# Reviewing a nanobody interface on YdbP

A strand histidine marks this site on the thioredoxin-like protein YdbP from Sporolactobacillus: its backbone hydrogen-bonds directly to the backbone of the nanobody's CDR3. Beside the strand lies a helix rich in acidic residues. All structures and binding effects here are computed estimates that await experimental confirmation.

Target sequence: MKAIETAEEFKEVTGQPKTVIIKFETTWCPDCKRLNTYVDDIVKDFSFEWFSADRDKFPDLSEKYQVLGIPSLLAFRNGEKTAHLRADDKSPDEIREYLKTIEA

Starting nanobody: QVQLQESGGGLVQPGGSLRLSCAASGSIGRILLMGWYRQTPGNQRELVATITSRGRITYADSLKGRFTISRENAENTVYLQMNSLKPEDTAIYYCKYIILNRNLDVDFYWGQGTQVTVSS

Here is the predicted structure of the unmutated complex.
Amino acid sequence: MKAIETAEEFKEVTGQPKTVIIKFETTWCPDCKRLNTYVDDIVKDFSFEWFSADRDKFPDLSEKYQVLGIPSLLAFRNGEKTAHLRADDKSPDEIREYLKTIEA
Amino acid sequence: QVQLQESGGGLVQPGGSLRLSCAASGSIGRILLMGWYRQTPGNQRELVATITSRGRITYADSLKGRFTISRENAENTVYLQMNSLKPEDTAIYYCKYIILNRNLDVDFYWGQGTQVTVSS
């Protein structure tokens, strides 16, 4: 999963006319580490483009999109957030259920 | 907030049929997914069927062909038609809704459950 390195890159990837999933996380977060043990299997099952963003690196983005908990899985299309899942307490099956509700 | 009410459970003979329903009420945002799960004593809840707002349907492999999920959008209601019932279908059946709230947060809601008993 490619990490977002700049705010300009974030605007570019989230501005597409198709859905992009942004995984907001940090390197120190235990729930983020747990998610990362299985998230690649989930990514393979869906056609979305995925990126990660470090919440601490992008405080303005995290505030703008109300990323209060981590990990969080946000859907973007045409520069707009369209859905937001707080994933710290979700099972792999629950995350798959969320993704099934998202328009590609 | 959101309240889910299941109905249609009960006692039925093997080979019989039941139709479960689950209605959502309260401060409902946009419904994204409706579904049914079941649980036997000592086991985890297991998937039975789901249907998304766009019509994507999923069934547990072992139940395919005997159970049919459907919905009524005008009434925020999901149904489970259960045919050819077997004693191993005996369980508490729970409905589940996934709802997109006004803040674009996605939340999961469960019903209280309805007992289905299949016995001769």
């Amino acid at each position: 999963m490619k990490a977002i390195e700049t705010a300009e890159e974030f605007k570019e990837v989230t501005g597409q006319p198709k859905t992009v999933i942004i995984k907001f996380e940090t390197t120190w977060c235990p729930d983020c580490k747990r998610l990362n043990t299985y998230v690649d299997d989930i990514v393979k099952d869906f056609s979305f483009e995925w990126f990660s963003a470090d919440r601490d690196k992008f405080p303005d983005l995290s505030e703008k999109y109300q990323v209060l908990g981590i990990p969080s899985l946000l859907a973007f299309r045409n520069g707009e957030k369209t859905a937001h899942l707080r994933a710290d307490d979700k099972s792999p099956d629950e995350i798959r259920e969320y993704l099934k509700t998202i328009e590609a | 907030q959101v309240q889910l009410q299941e109905s249609g459970g009960g006692l039925v003979q093997p080979g019989g049929s039941l139709r479960l329903s689950c209605a959502a009420s309260g401060s409902i945002g946009r419904i994204l997914l409706m579904g049914w799960y079941r649980q036997t004593p000592g086991n985890q809840r297991e998937l039975v069927a789901t249907i998304t707002s766009r019509g994507r349907i999923t069934y547990a492999d072992s139940l395919k062909g005997r159970f049919t999920i459907s919905r009524e959008n005008a009434e925020n209601t999901v149904y489970l038609q259960m045919n050819s019932l077997k004693p191993e279908d005996t369980a508490i059946y729970y409905c589940k809704y996934i709802i997109l709230n006004r803040n674009l947060d996605v939340d999961f809601y469960w019903g209280q459950g309805t007992q289905v008993t299949v016995s001769s």

Numbering is sequential along each chain and follows no antibody scheme. Each mutant is compared with the parent, the best design so far, and every swap is in the nanobody.

## 1. V106->D

Mutant V106->D is predicted to be strongly affinity-lowering. In the parent, this CDR3 valine rests against target Y98 and shares a backbone hydrogen bond with target H84. The mutant has no reliable pose, plausibly because burying a carboxylate beside the paired backbones is costly.

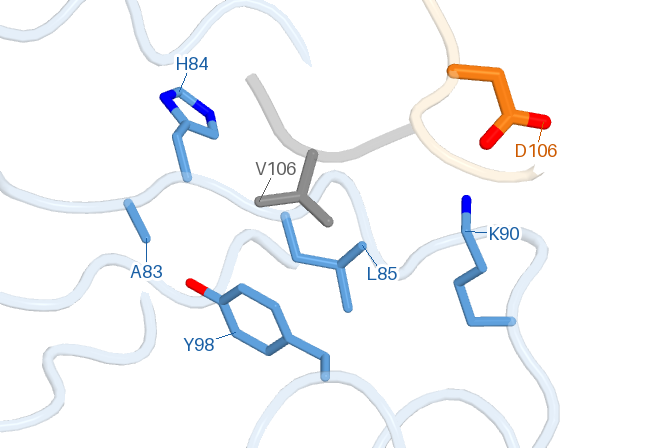
V106->D laid onto the parent's pose, with the old side chain gray, the new one orange, and target A83, H84, L85, K90 and Y98 blue. In every panel, a dashed line is a polar contact in that particular model; the description keeps to bonds found in a majority of the models.

## 2. R54->Y

Consider R54->Y, which tends to leave predicted binding alone. The CDR2 arginine's packing and salt bridge with target E103 give way to a hydrogen bond from tyrosine to the backbone of target K100. One polar contact may compensate for the other, and the parent keeps its arginine.

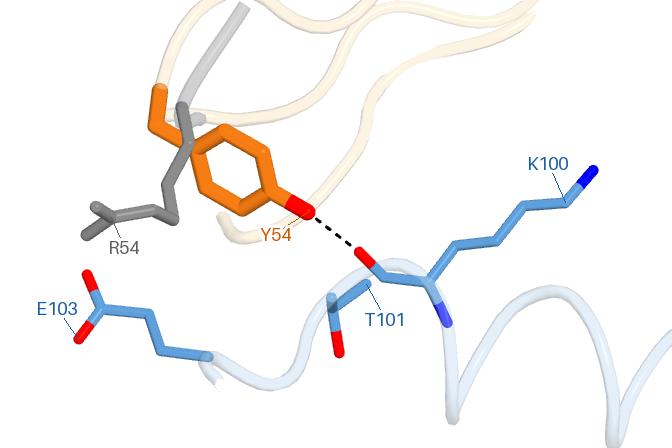
R54->Y with target K100, T101 and E103.

## 3. L32->N

L32->N, when placed in the parent, shifts modelled binding sharply for the worse. The CDR1 leucine lies against target T101, whereas the asparagine mutant cannot be placed with confidence. A polar amide is probably a poor partner for the threonine's methyl group.

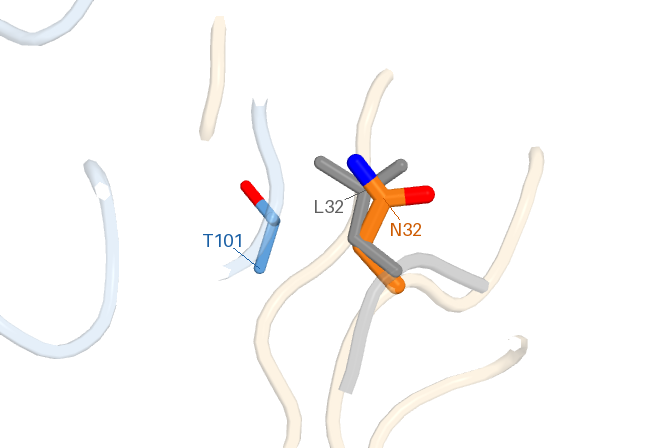
L32->N with target T101.

## 4. D105->Q

Mutant D105->Q is computed to be affinity-enhancing and becomes the parent. The CDR3 aspartate only grazes target H84, and glutamine brushes both H84 and target R86. Such light contacts do not explain the gain, though shedding a negative charge may help against a partly acidic site.

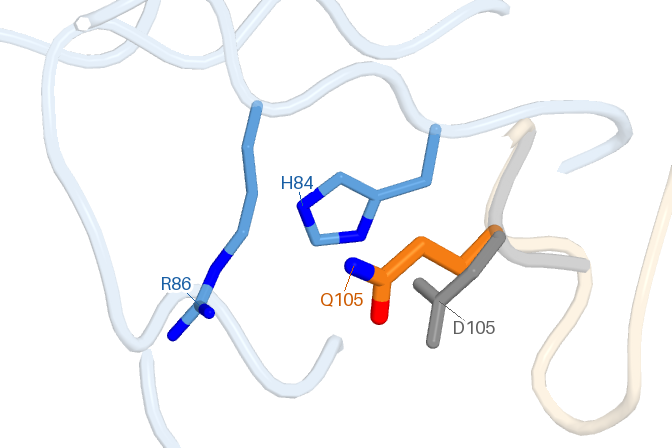
D105->Q with target H84 and R86.

## 5. K96->R

Consider K96->R, which is expected to worsen binding. Lysine, at the base of CDR3, forms a salt bridge with target E97. Arginine bridges to both E94 and E97 of the target, and binder R54 gains packing against target E103. These apparently favorable contacts do not account for the loss.

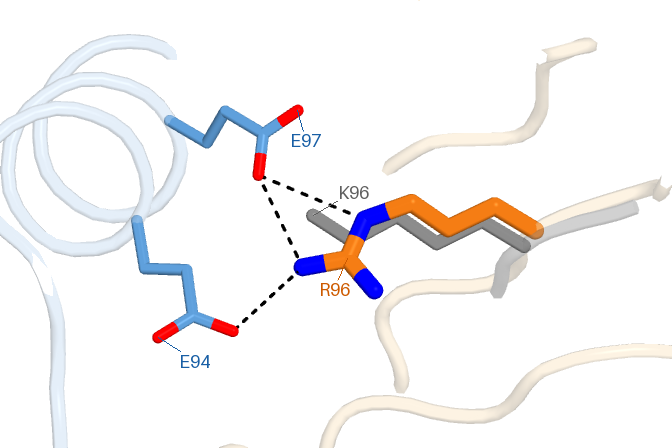
K96->R with target E94 and E97.

## 6. L100->Y

Placed in the parent, L100->Y makes predicted binding much weaker. The CDR3 leucine sits on target A83, and no dependable pose emerges with tyrosine. The longer, rigid ring may not fit against this part of the strand.

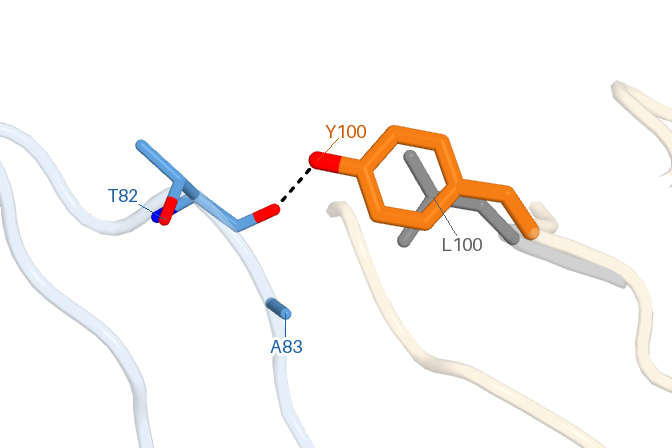
L100->Y with target T82 and A83.

## 7. F108->G

Mutant F108->G is modelled as strongly affinity-lowering. The CDR3 phenylalanine spans the target's strand and helix, touching L85 and E94. Glycine leaves the pose uncertain, probably because it removes that packing and loosens the loop.

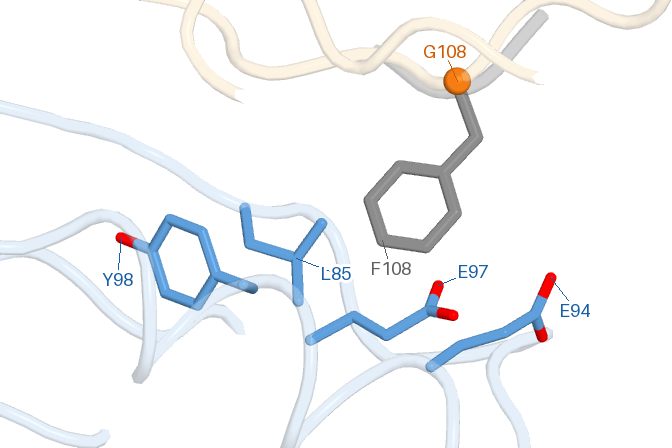
F108->G with target L85, E94, E97 and Y98.

## 8. F108->H

Consider F108->H, which greatly worsens computed binding. Histidine retains a ring where phenylalanine meets target L85 and E94, yet this mutant also lacks a trustworthy pose. The position seems to need nonpolar bulk that the smaller, more polar imidazole cannot supply.

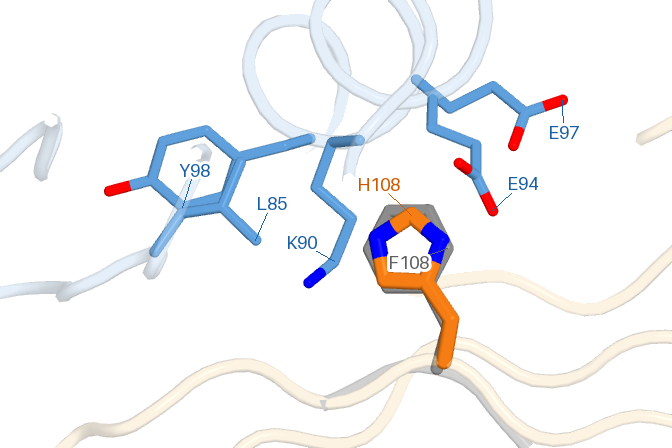
F108->H with target L85, K90, E94, E97 and Y98.

## 9. L32->N

L32->N, placed in the parent that now carries Q105, shifts predicted binding unfavorably. This time asparagine keeps the leucine's contact with target T101, and the loss is less severe than before. Merely reaching the threonine appears insufficient without leucine's nonpolar surface.

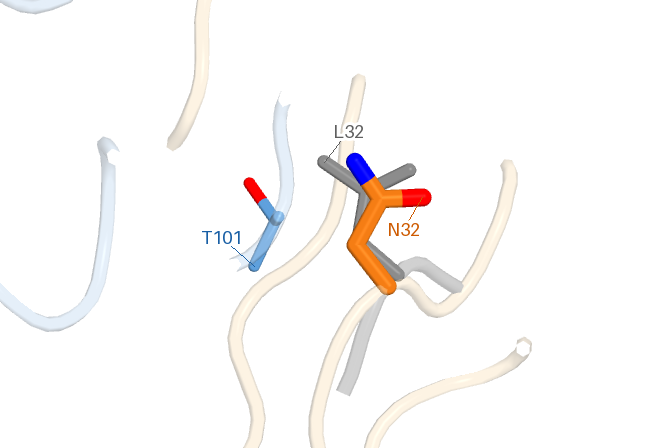
L32->N beside target T101.

## 10. L32->Y

Mutant L32->Y is predicted to lower affinity greatly. Tyrosine still lies against target T101, but neighboring binder L33 loses its own contact with that residue. The ring may crowd its neighbor out, so size as well as polarity appears to matter here.

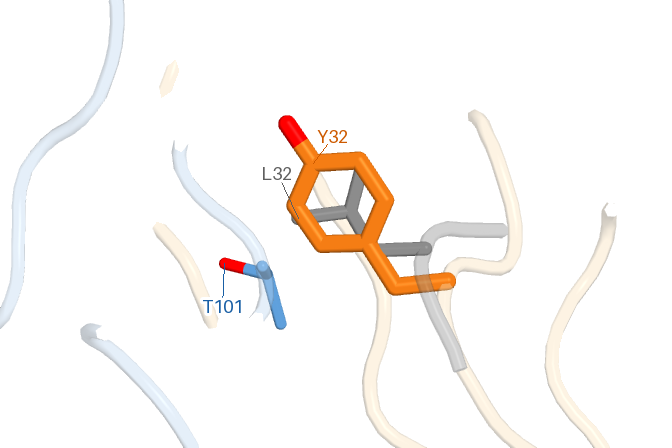
L32->Y with target T101.

## 11. I98->L

Consider I98->L, which improves modelled binding and is carried forward. Both isomers pack against target E97 from CDR3, and the differences appear elsewhere. Binder L33 now reaches target E97, binder R56 meets target K100, and binder K96 adds a salt bridge to target E94. Moving the side chain's branch point may let the nanobody settle more closely on the helix.

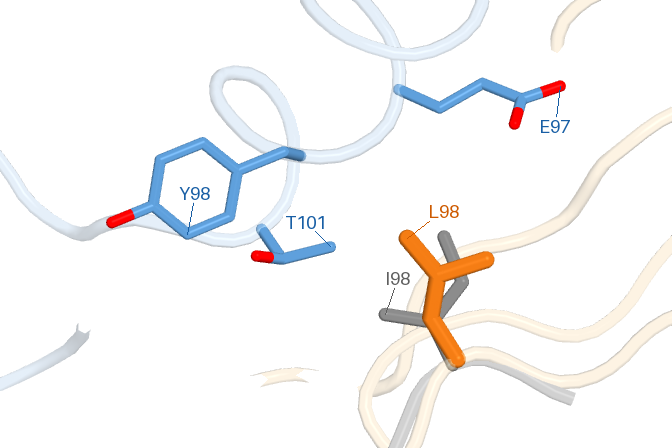
I98->L with target E97, Y98 and T101.

## 12. L100->Y

In the parent carrying L98, L100->Y shifts computed binding far downward. Leucine's contact with target A83 disappears, and tyrosine finds no stable partner. The pose moves, separating binder R56, L98 and F108 from target K100, E97 and L85, respectively. This again suggests that the ring is hard to accommodate.

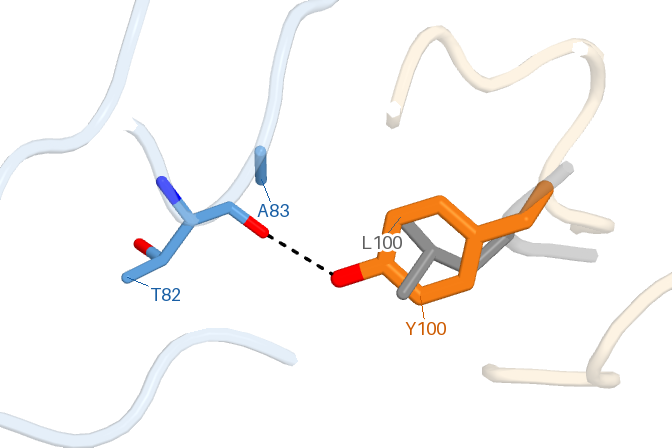
L100->Y beside target T82 and A83.

## 13. N103->Y

Mutant N103->Y is predicted to be affinity-preserving. The CDR3 asparagine packs against and hydrogen-bonds to target Q66, while tyrosine only skims target Q66 and K81. That hydrogen bond may be worth little, perhaps because water competes for it. The parent stays as it is.

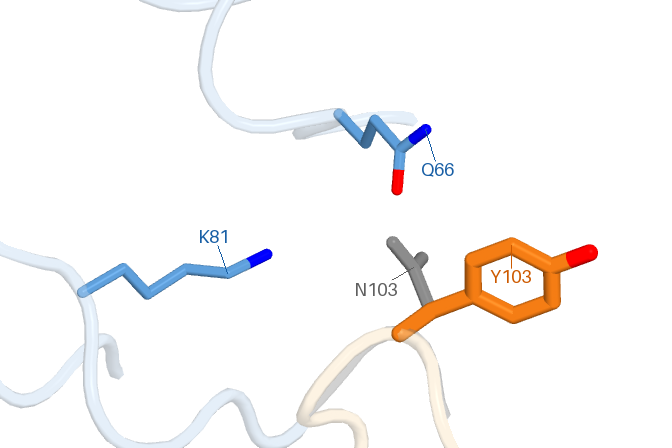
N103->Y with target Q66 and K81.

## 14. F108->M

Consider F108->M, which leaves expected binding about the same. Methionine retains packing with target K90 and E94 but misses target L85, and binder L33 loses touch with target E97. Set beside glycine and histidine, this suggests that a large hydrophobic side chain suffices, aromatic or not. The parent keeps phenylalanine.

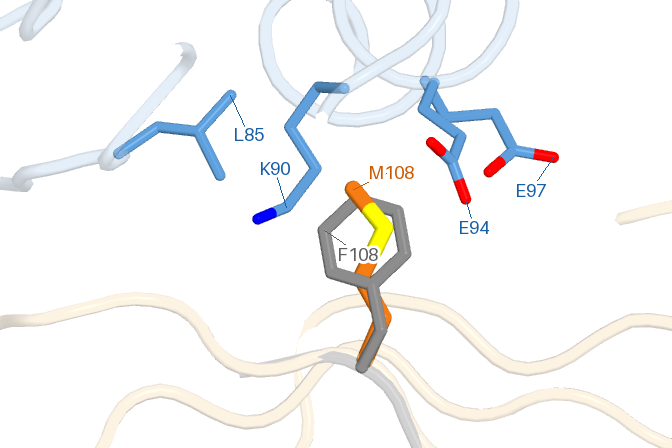
F108->M with target L85, K90, E94 and E97.

## 15. L104->H

L104->H, when placed in the parent, weakens predicted binding. The CDR3 leucine rests on target K81 and T82 while its backbone pairs with target H84. The mutant adopts a different pose, in which histidine makes a backbone hydrogen bond with target K18. Leucine's packing may therefore help hold the strand pairing in place.

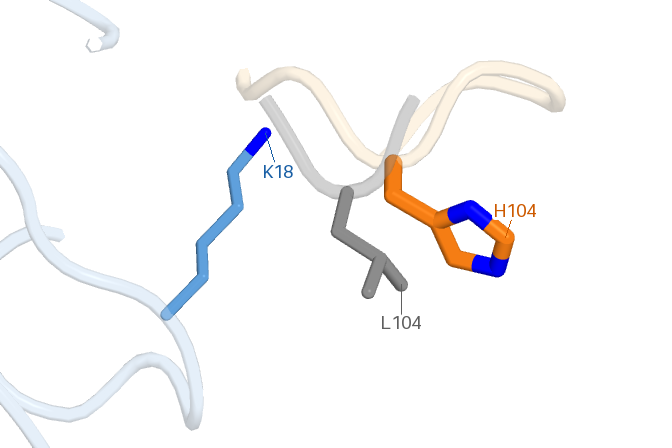
L104->H with target K18, the parent laid onto the new pose.

## 16. L98->K

Mutant L98->K is computed to be strongly affinity-lowering. Leucine packs against target E97, and although lysine offers a complementary charge, no convincing pose results. The position probably meets the glutamate's nonpolar stem, where a charged amine would be costly to bury.

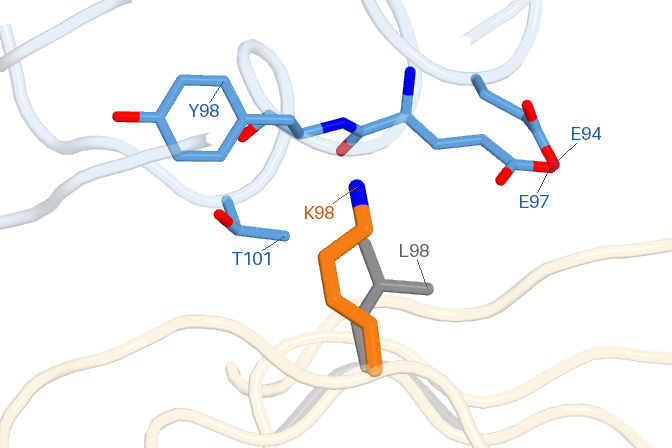
L98->K laid onto the parent's pose, with target E94, E97, Y98 and T101.

## 17. K96->D

Consider K96->D, which improves predicted binding and becomes the parent. Lysine's salt bridges to target E94 and E97 vanish, leaving a like charge near E97. Binder R56 and L100 also lose their respective contacts with target K100 and A83. In exchange, framework Y37 gains packing against target D93 and E97, and framework L47 against target D93.

Charge pairing does not explain the gain. The shorter side chain may let the framework approach the helix, which would also fit the poorer result with the longer arginine.

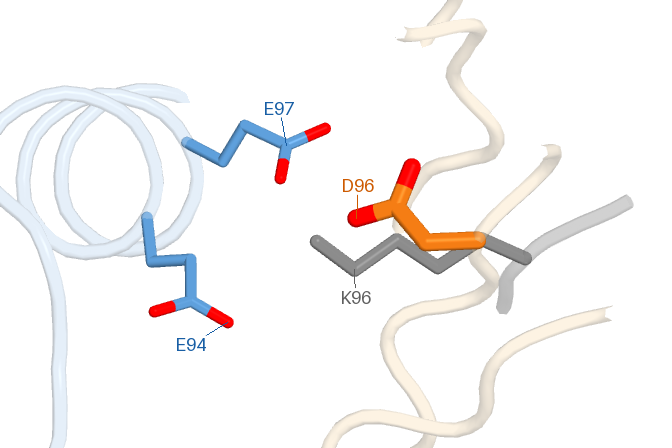
K96->D with target E94 and E97.

## What the target wants

The best design is K96->D/I98->L/D105->Q, predicted to bind far better than the start and with a confidently modelled interface.

Final nanobody: QVQLQESGGGLVQPGGSLRLSCAASGSIGRILLMGWYRQTPGNQRELVATITSRGRITYADSLKGRFTISRENAENTVYLQMNSLKPEDTAIYYCDYLILNRNLQVDFYWGQGTQVTVSS

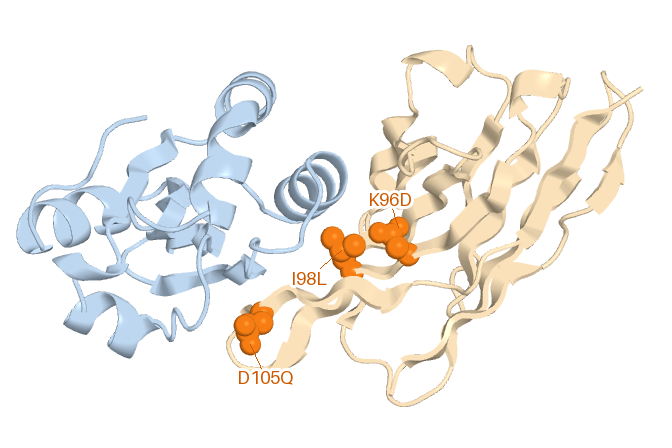
The final complex, with the target pale blue, the binder pale orange and the side chains from K96->D/I98->L/D105->Q as orange spheres.

Along the target's strand, the predictions favor backbone pairing with H84, supported by nonpolar side chains at binder L104 and V106. Between them, glutamine is preferred to aspartate. Binder position 108 needs hydrophobic bulk where strand meets helix, and phenylalanine or methionine serves.

Along the helix, they favor leucine at binder 32 against target T101 and leucine at binder 98 against target E97. Aspartate at binder 96 outperforms lysine, which outperforms arginine, possibly because close framework packing matters more there than salt bridges. Binder positions 54 and 103 tolerate tyrosine without gain.

The predictions argue against polar or charged replacements at the binder's packing positions, glycine at 108, and tyrosine at 32 or 100. Although the helix is acidic, neither swap that installs a basic residue facing it improves computed binding.